User: The target is a tetratricopeptide TPR_1 repeat-containing protein from Methanobacterium.

Target sequence: MGLLGPDRNSFYKKGLEKIQKGDFVGAIKHFDSTLAFDPEFAAAWCDKGVAFNNMGDNMEALKCYEKAIELDPSFLRAWYNKSVILYINDDFEGALKCTDKMLEMPLNESDQVNILNNKGMILNKLGRYREALDYYDKALEINPLEKVILENKKELEEKIGKK

Starting minibinder: MSKKEKKKAKKLLQLYDMLNSEQQEAFDNLAEVIKNTEDPSEAIKAFKEALGGLGEAPVTFMIGYLLSQKK

This is the structural model for those sequences.
């Protein structure tokens, strides 16, 4: 049994089914019903943001992710989704703050490698090249054979070490 | 190409660059399966599994993009 009545869980599951089918408007409707029963359900806020993001409505997606984070500041998926939207919109300082926050949390090795590489990519976009190389190296300490990170590092070294 | 389509293509490329090697390979395979008009179901599952728990929003967009390009 869920901690909140079956109506919340039923609406939430229907919202997730709508996401799977690509019916993002329908998903938002079901998540709104979920949130009417439990406005503090951080996962429903986050998944509402996913629906908005897939519709190309980045502003509404960000609002949803920020609400999920407000309700649960340790909600790694909400921080990650926020960082990606900020990066896509060229808000690299905002994306950097999100990755810094995620790196303060407990991470499995795969997530840690991905987030360290993302920080390197963000720092590269900000022109902070030596720092970017340091973070690629931190990621490669965990997974030394990750081809994408090796290529990111090589490309940056060529950019700054030309000659 | 419309302004909206150019924005979606840029978003796709930015998301692709955030993928690791295993994820890029899974995405490339999915794109090839769709291009060859093969059933994409197993390739979609493989791509979703390669992303793990963090990438649900990016993966949903990327799959939708590929399916929309086929026809």
């Amino acid at each position: 049994m869920g901690l909140l009545g079956p109506d919340r869980n039923s609406f939430y599951k229907k919202g997730l089914e709508k996401i799977q089918k690509g019916d993002f408007v329908g998903a938002i409707k079901h998540f709104d019903s979920t949130l009417a029963f439990d406005p503090e359900f951080a996962a429903a806020w986050c998944d509402k943001g996913v629906a908005f993001n897939n519709m190309g409505d980045n502003m509404e997606a960000l609002k949803c992710y920020e609400k999920a984070i407000e309700l649960d500041p340790s909600f790694l998926r909400a921080w990650y989704n926020k960082s990606v939207i900020l990066y896509i919109n060229d808000d690299f300082e905002g994306a950097l703050k999100c990755t810094d926050k995620m790196l303060e949390m407990p991470l499995n090795e795969s997530d840690q490698v991905n987030i360290l590489n993302n920080k390197g990519m963000i720092l590269n976009k900000l022109g902070r090249y030596r720092e970017a190389l340091d973070y690629y190296d931190k990621a490669l300490e965990i997974n030394p054979l990750e081809k994408v990170i090796l290529e990111n590092k090589k490309e940056l070294e060529e950019k700054i070490g030309k000659k | 190409m419309s302004k909206k389509e150019k924005k979606k293509a840029k978003k796709l490329l930015q998301l692709y660059d955030m993928l690791n090697s295993e994820q890029q390979e899974a995405f490339d395979n999915l794109a090839e399966v769709i291009k060859n008009t093969e059933d994409p179901s197993e390739a979609i599952k493989a791509f979703k599994e390669a992303l793990g728990g963090l990438g649900e929003a990016p993966v949903t967009f990327m799959i939708g993009y590929l399916l929309s390009q086929k026809k």

Model: All structures and binding effects here are computed rather than measured, so they may be mistaken.

User: What happens to predicted binding in the Q14E, E56D, P58I mutant?

Model: It likely goes down, so the starting design remains the incumbent. In helix 1, binder residue 14 trades packing on target I88 for Y87 and a salt bridge to K125, but sits near the like-charged D90. In helix 4, D56 adds a hydrogen bond to target N81 and I58 reaches Y80, while binder A57 loses target V50. No single mutation can be blamed.

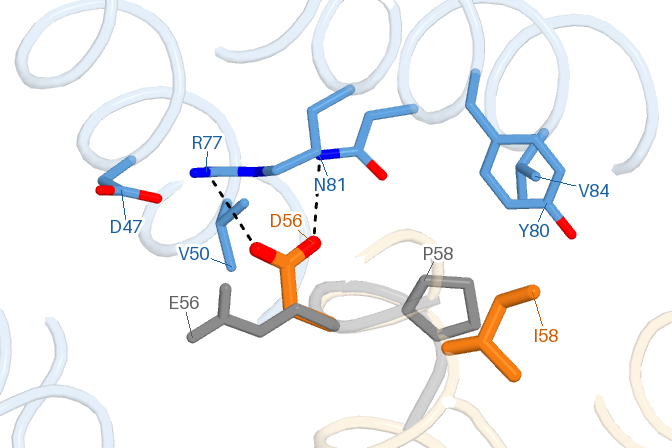
E56D and P58I, with old side chains gray, new ones orange, and target residues including R77, Y80 and N81 blue. Only one of the repeated predictions is pictured each time, with dashes for its possible hydrogen bonds; the text follows the consensus of the predictions, so the two can differ.

User: Is K10L with Q14F predicted to strengthen or weaken binding?

Model: To weaken it greatly. Binder K10 forms a salt bridge with target D90, which leucine cannot do, and Q14 rests on target I88. The mutant has no reliable placement, so its contacts are unknown.

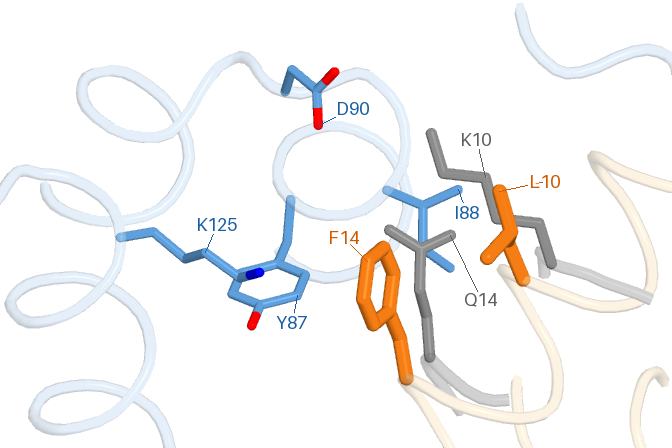
Q14F and K10L near target Y87, I88, D90 and K125.

User: With K10R, L54Q and T60S, would you expect a stronger or weaker binder?

Model: Much weaker, by prediction, with no convincing complex. Arginine keeps the charge at 10, but the other mutations remove nonpolar surface: the binder's loop residue L54 packs against target L76, R77, Y80 and D111, and T60 against target F24 and N54. Lost packing is a plausible cause.

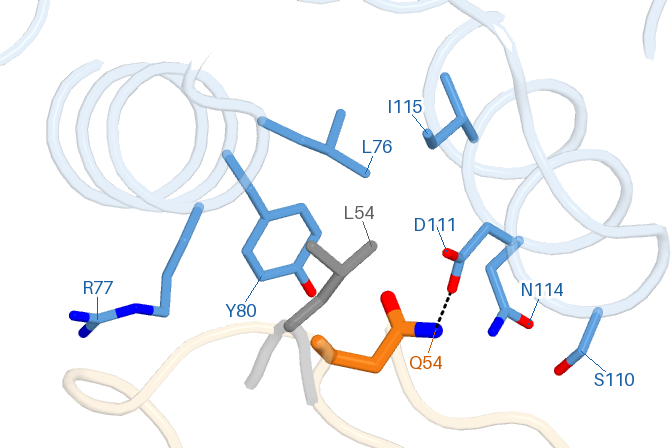
L54Q among target L76, R77, Y80 and D111.

User: Suppose someone swaps in L15I and N20W. Is that a predicted upgrade?

Model: No, a large downgrade is expected. Binder L15 lies against target I88, while loop residue N20 only grazes target N114, E146 and V148. Branching near the helix backbone or the bulky tryptophan could interfere, but the docking is too uncertain to say.

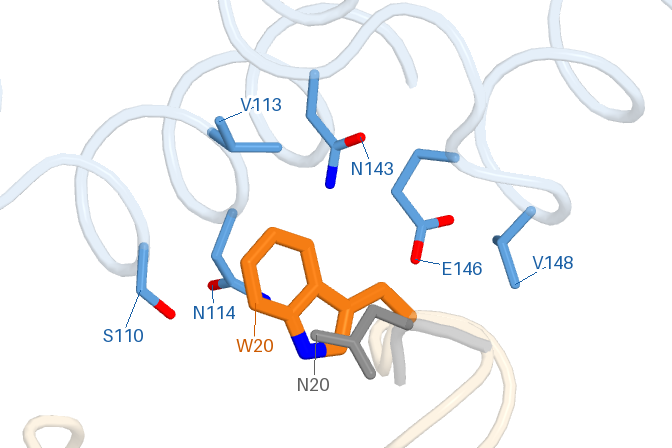
N20W beside target N114, E146 and V148.

User: What happens to modelled binding when the binder carries K48R, E56D and P58I?

Model: It probably improves, and this becomes the incumbent. I58 covers target Y80 as well as the V84 that proline touches, a sensible match of nonpolar surfaces. In helix 3, residue 48 loses its hydrogen bond to target Q20. D56 holds no steady contact, giving up both attraction to target R77 and repulsion from D47. The first mutant shares two of these mutations, so adding K48R, omitting Q14E or both makes the difference.

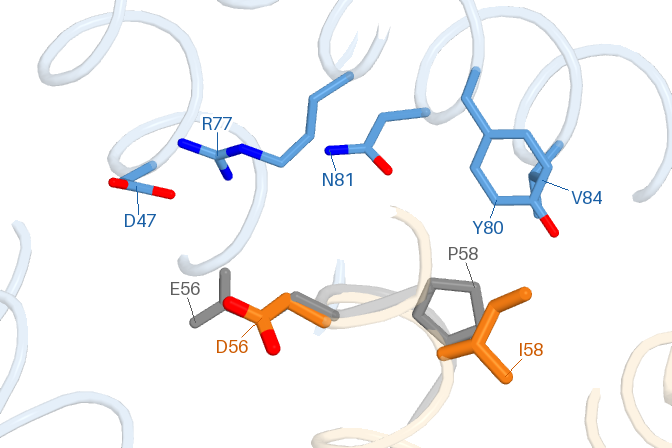
P58I and E56D with target D47, R77, Y80 and V84.

User: Where does predicted binding go with D17G, N20S and L54Q?

Model: It likely falls sharply, leaving no trustworthy pose. Binder D17 and N20 only skim the target around V148, whereas L54 is well packed against target L76 and Y80. That makes the polar glutamine a suspect again, though it is not tested alone.

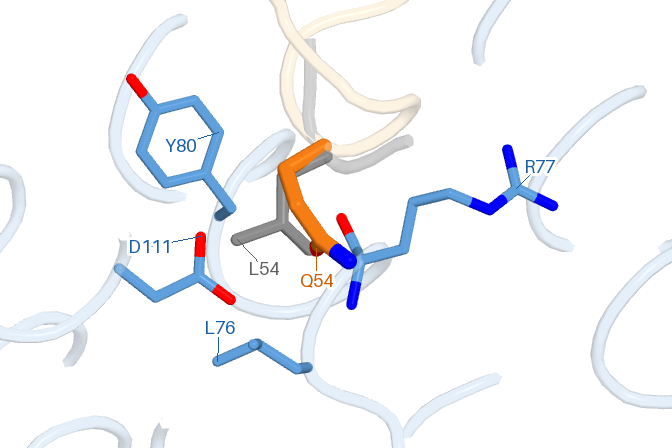
L54Q near target L76, R77, Y80 and D111.

User: Is D17G with G55H predicted to strengthen or weaken binding?

Model: To strengthen it, and both mutations join the incumbent. The binder's loop residue G55 scarcely reaches target Y80, but histidine both packs against it and hydrogen-bonds to it, as a polar ring can with tyrosine. Residue 17 stays marginal to target M121 and V148. Binder R48 also settles on target Q20, and D56 pairs with target R77, close to D47. H55 offers the more visible explanation, though the credit is shared.

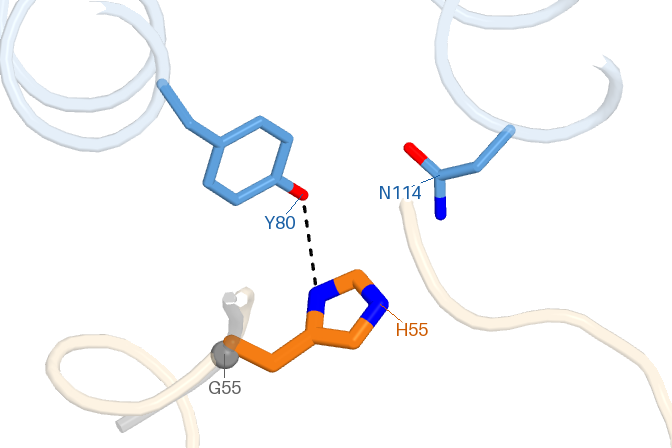
G55H beside target Y80 and N114.

User: Would you expect R48K to give a stronger or weaker binder?

Model: Weaker, in the prediction, so R48 stays. Arginine packs against target Q20, while lysine hydrogen-bonds to it instead. This lone reversal suggests that arginine's broad, flat end suits the surface better, even though the charge is the same.

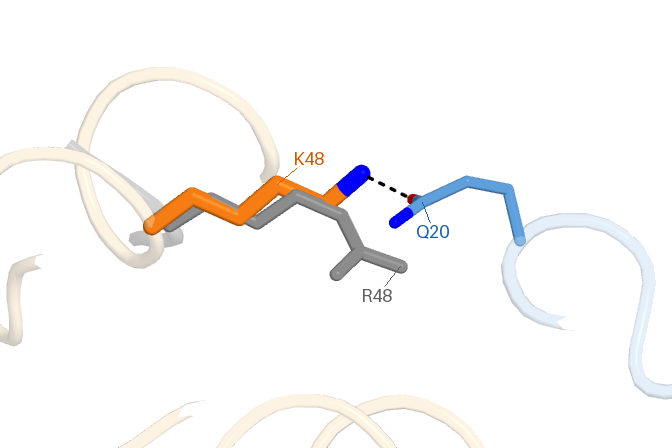
R48K next to target Q20.

User: Suppose L15A and R48H go in. Is an upgrade expected?

Model: No, a large predicted downgrade. Both side chains get shorter: A15 hardly reaches target I88, and H48 leaves target Q20. Binder K11 exchanges hydrogen bonds with target N53 for one with N89, and A57 loses target V50. New contacts from Q14 to target Y87 apparently cannot compensate.

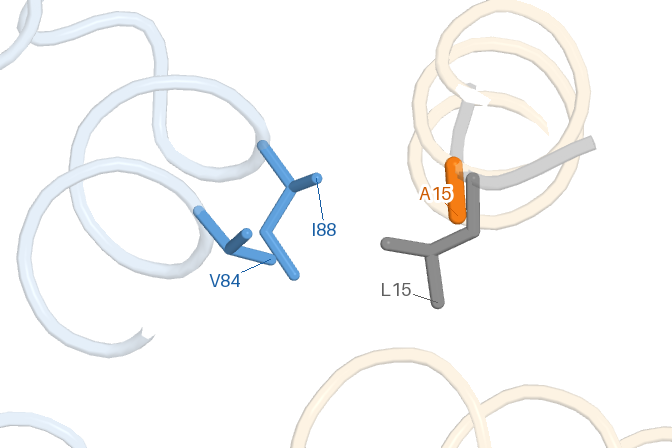
L15A with target V84 and I88.

User: How does modelled binding respond when the binder carries R48P, D56E and F61M?

Model: It probably deteriorates. P48 abandons target Q20, and proline may also strain helix 3. E56 loses the salt bridge to target R77. In helix 4, M61 packs on target N53, but the backbone hydrogen bond from F61 to target N54 is gone. Any of these could contribute.

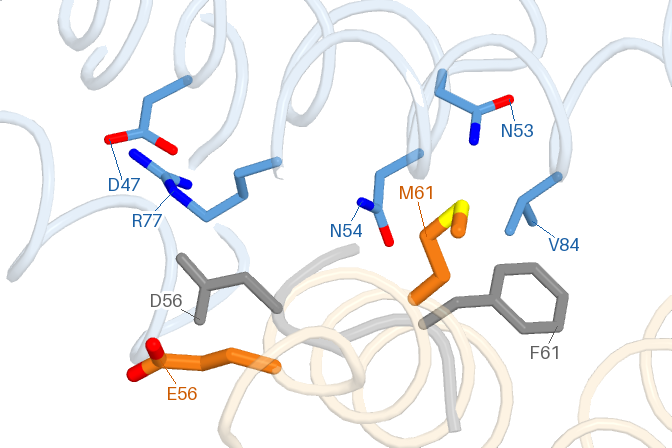
F61M and D56E near target N53, N54, D47 and R77.

User: What happens to predicted binding in the Q14R, Q24R mutant?

Model: It likely stays put, and so does the incumbent. R14 keeps target I88, adds Y87 and F92, and forms a salt bridge with D90. In helix 2, R24 packs on target V148, which glutamine only brushes. R14 also approaches the positive target K125, which may cancel the gains.

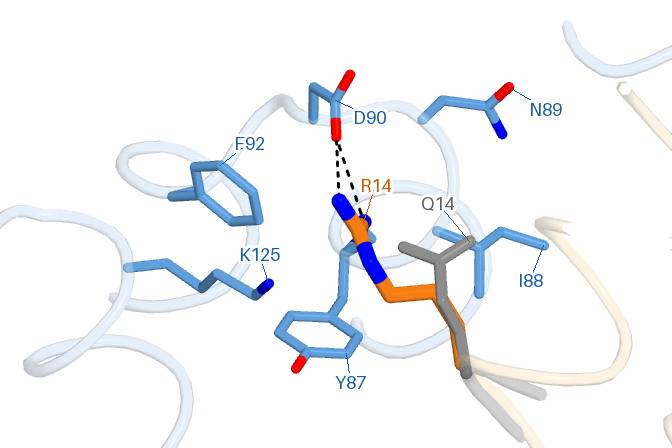
Q14R among target Y87, I88, D90, F92 and K125.

User: Is L54G with H55F predicted to strengthen or weaken binding?

Model: To weaken it severely. Glycine gives up leucine's packing on target L76, R77, Y80 and D111. F55 still lies against target Y80, but its ring cannot supply histidine's hydrogen bond. Binder K11 and R48 lose contacts too, so the disturbance seems to spread beyond the loop.

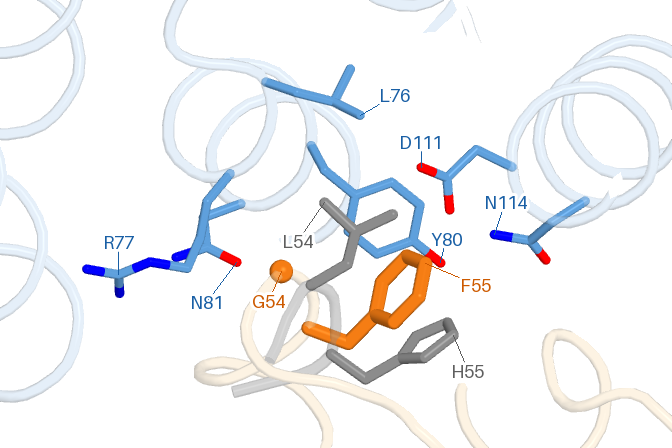
L54G and H55F around target L76, R77 and Y80.

User: With L15E, I58K and F61Q, would you expect a stronger or weaker binder?

Model: Far weaker, by prediction. E15 still touches target I88, but puts a charge against a hydrophobic side chain. K58 withdraws from target Y80 and V84, and Q61 loses the backbone hydrogen bond to target N54. Binder H55 and D56 also lose polar contacts. Together, these suggest a patch that prefers nonpolar partners.

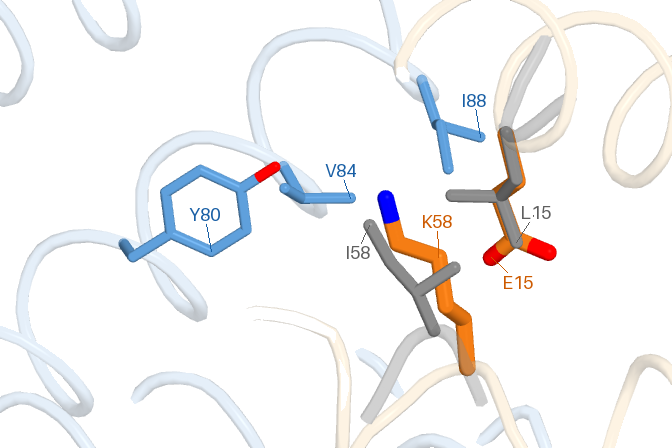
I58K and L15E facing target Y80, V84 and I88.

User: Suppose someone swaps in K10F, L15Q and M18D. Is that a predicted upgrade?

Model: No, a steep downgrade is expected, with no dependable arrangement of the chains. K10F removes the charge that pairs with target D90. The other mutations put polar groups where helix 1 meets target I88 and V84, and burying those is usually costly.

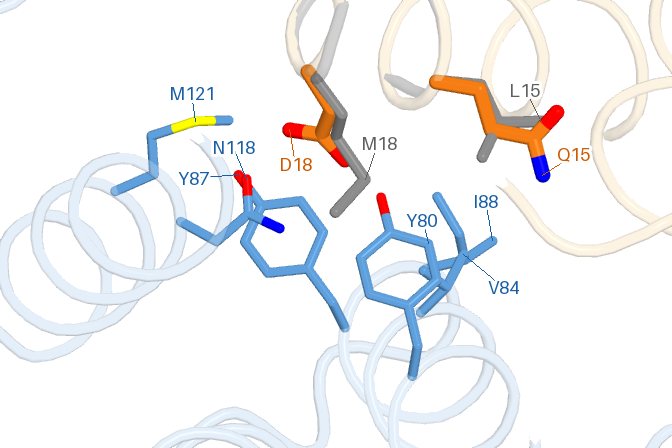
M18D and L15Q laid onto the incumbent's pose, near target V84, Y87 and I88.

User: What happens to modelled binding when the binder carries Q14E alone?

Model: It probably improves, making this the incumbent. Residue 14 moves off target I88, hydrogen-bonds to Y87, packs on Y87 and K125, and forms a salt bridge with K125. Binder K11 leaves target N53 to pair with D90, G17 gains a backbone hydrogen bond to target N117, and M18 leaves target V84.

The first mutant has the same salt bridge yet fares worse. There E14 is also close to target D90, so the benefit seems to depend on the rest of the binder and how helix 1 sits.

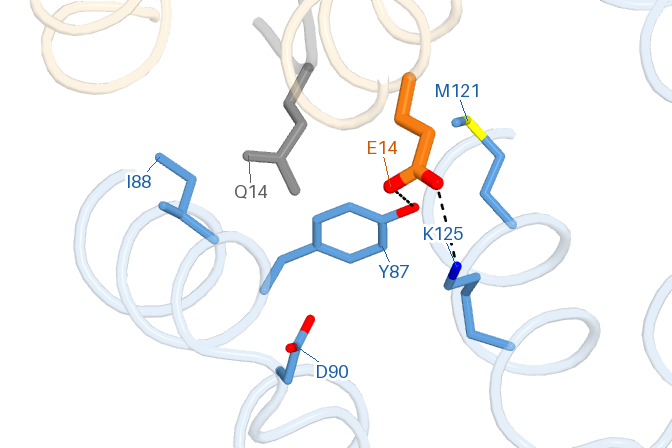
Q14E with target Y87, D90 and K125.

User: Where does predicted binding go with Q24W, K45Y and F61L?

Model: It likely drops a long way. W24 packs on target V148, as Q24 now does, and Y45 in helix 3 gains packing on target Q20. However, F61 now rests on target I88, which leucine hardly reaches. Binder K11 and E14 also lose packing on target I88 and Y87, respectively. Loosening of that patch may outweigh the added rings.

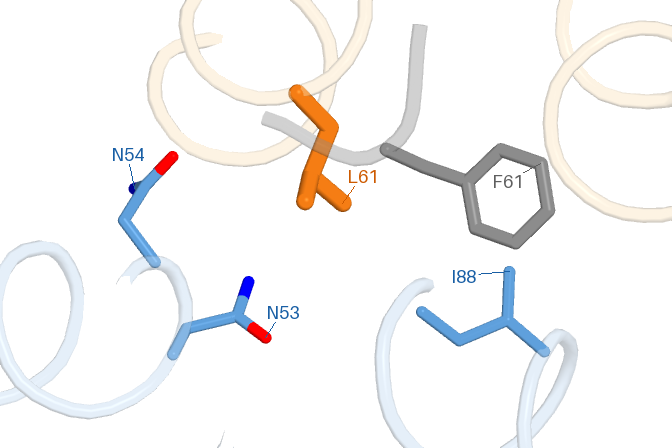
F61L near target N53, N54 and I88.

User: Is G53D predicted to strengthen or weaken binding?

Model: To weaken it. The binder's loop residue G53 makes a backbone hydrogen bond to target N81. Aspartate loses this and only grazes target R77, without a salt bridge, while binder R48 loses its packing on target F24. The loop may need glycine's flexibility to present its backbone.

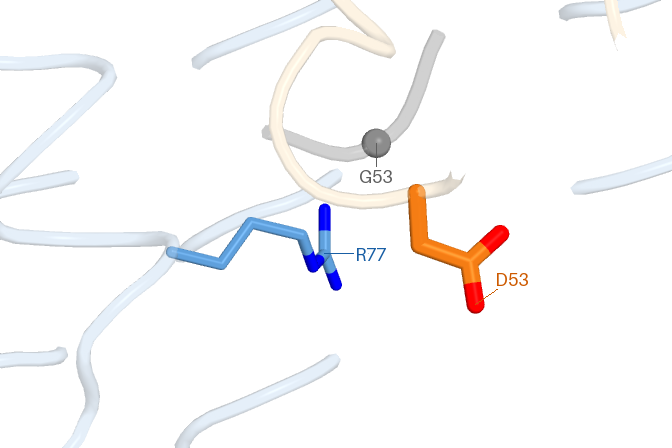
G53D beside target R77.

User: Would you expect N20R to give a stronger or weaker binder?

Model: Much weaker, in the prediction. Binder N20 only skirts target E146 and V148, while arginine packs on E146 and hydrogen-bonds to S110 and N114. Yet binder M18 loses its backbone hydrogen bond to target N114, and R48 comes off target F24. The new contacts may displace better ones, though that does not fully explain so large a loss.

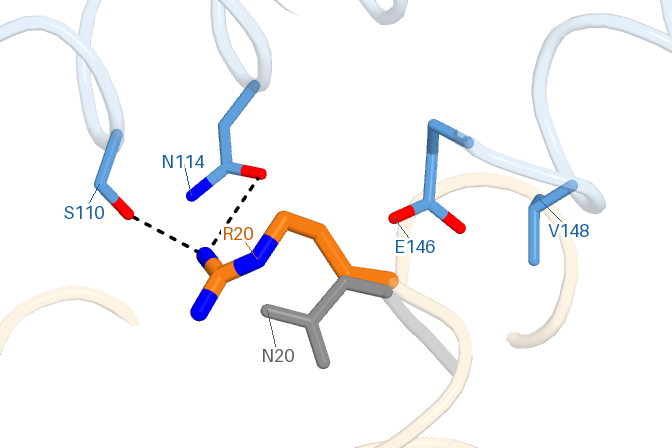
N20R among target S110, N114, E146 and V148.

User: Suppose M18F, Q24L and L54V go in. Is an upgrade expected?

Model: No, a large predicted downgrade. F18 keeps methionine's packing on target Y87, N118 and M121 and adds V84, but lacks the backbone hydrogen bond to N114. L24 slips off target V148, and V54 keeps target Y80 but loses L76. Binder E14 also parts from target Y87. Hydrophobicity alone seems insufficient without the matching shape.

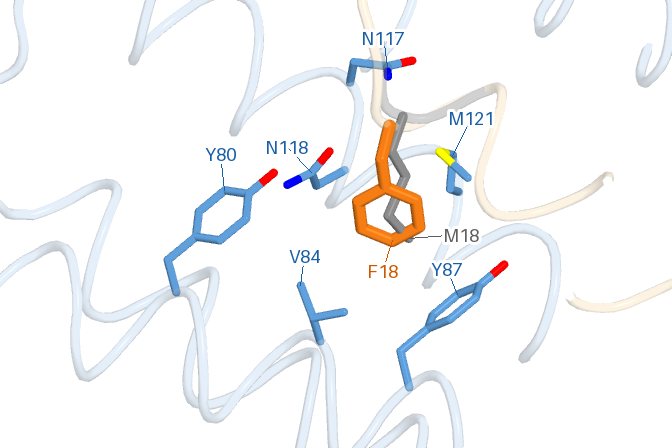
M18F with target V84, Y87, N118 and M121.

User: Which design comes out best overall?

Model: The one carrying Q14E, D17G, K48R, G55H, E56D and P58I. Its predicted binding is far better than the start's, and its interface is modelled with confidence.

Final sequence: MSKKEKKKAKKLLELYGMLNSEQQEAFDNLAEVIKNTEDPSEAIKAFREALGGLHDAIVTFMIGYLLSQKK

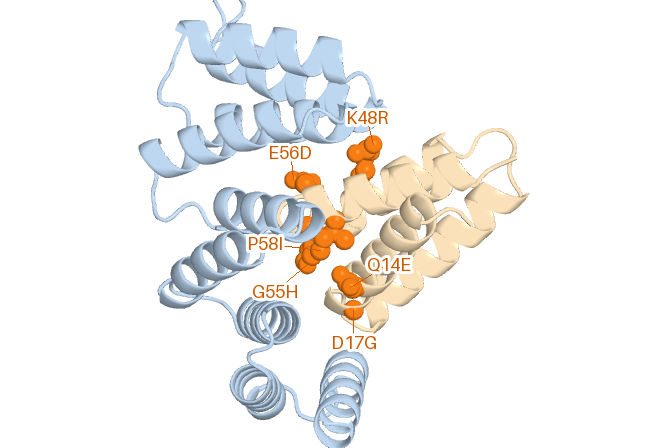
The whole final complex, with the target pale blue, the binder pale orange and side chains that differ from the start as orange spheres.

User: What does this target want from a binder?

Model: The predictions favor nonpolar side chains along the target's L76, Y80, V84, Y87 and I88. The binder supplies L54 for L76 and Y80, I58 for V84, L15 and F61 for I88, and M18 for Y87 and M121, with H55 adding a ring against Y80. Most of this evidence comes from combined mutations, so individual contributions are uncertain.

Around that core, they favor matched charges: binder K7 and K11 by target D90, E14 by target K125, and D56 by target R77. Single mutations support glutamate at 14 in this setting, arginine over lysine at 48, glycine over aspartate at 53, and asparagine over arginine at 20. Binder G17, M18, G53, D56 and A57 also hydrogen-bond through their backbones, so their placement probably matters.

The predictions argue against shrinking the core side chains or making them polar, putting bulk at binder position 20, and adding contacts at the expense of those already in place.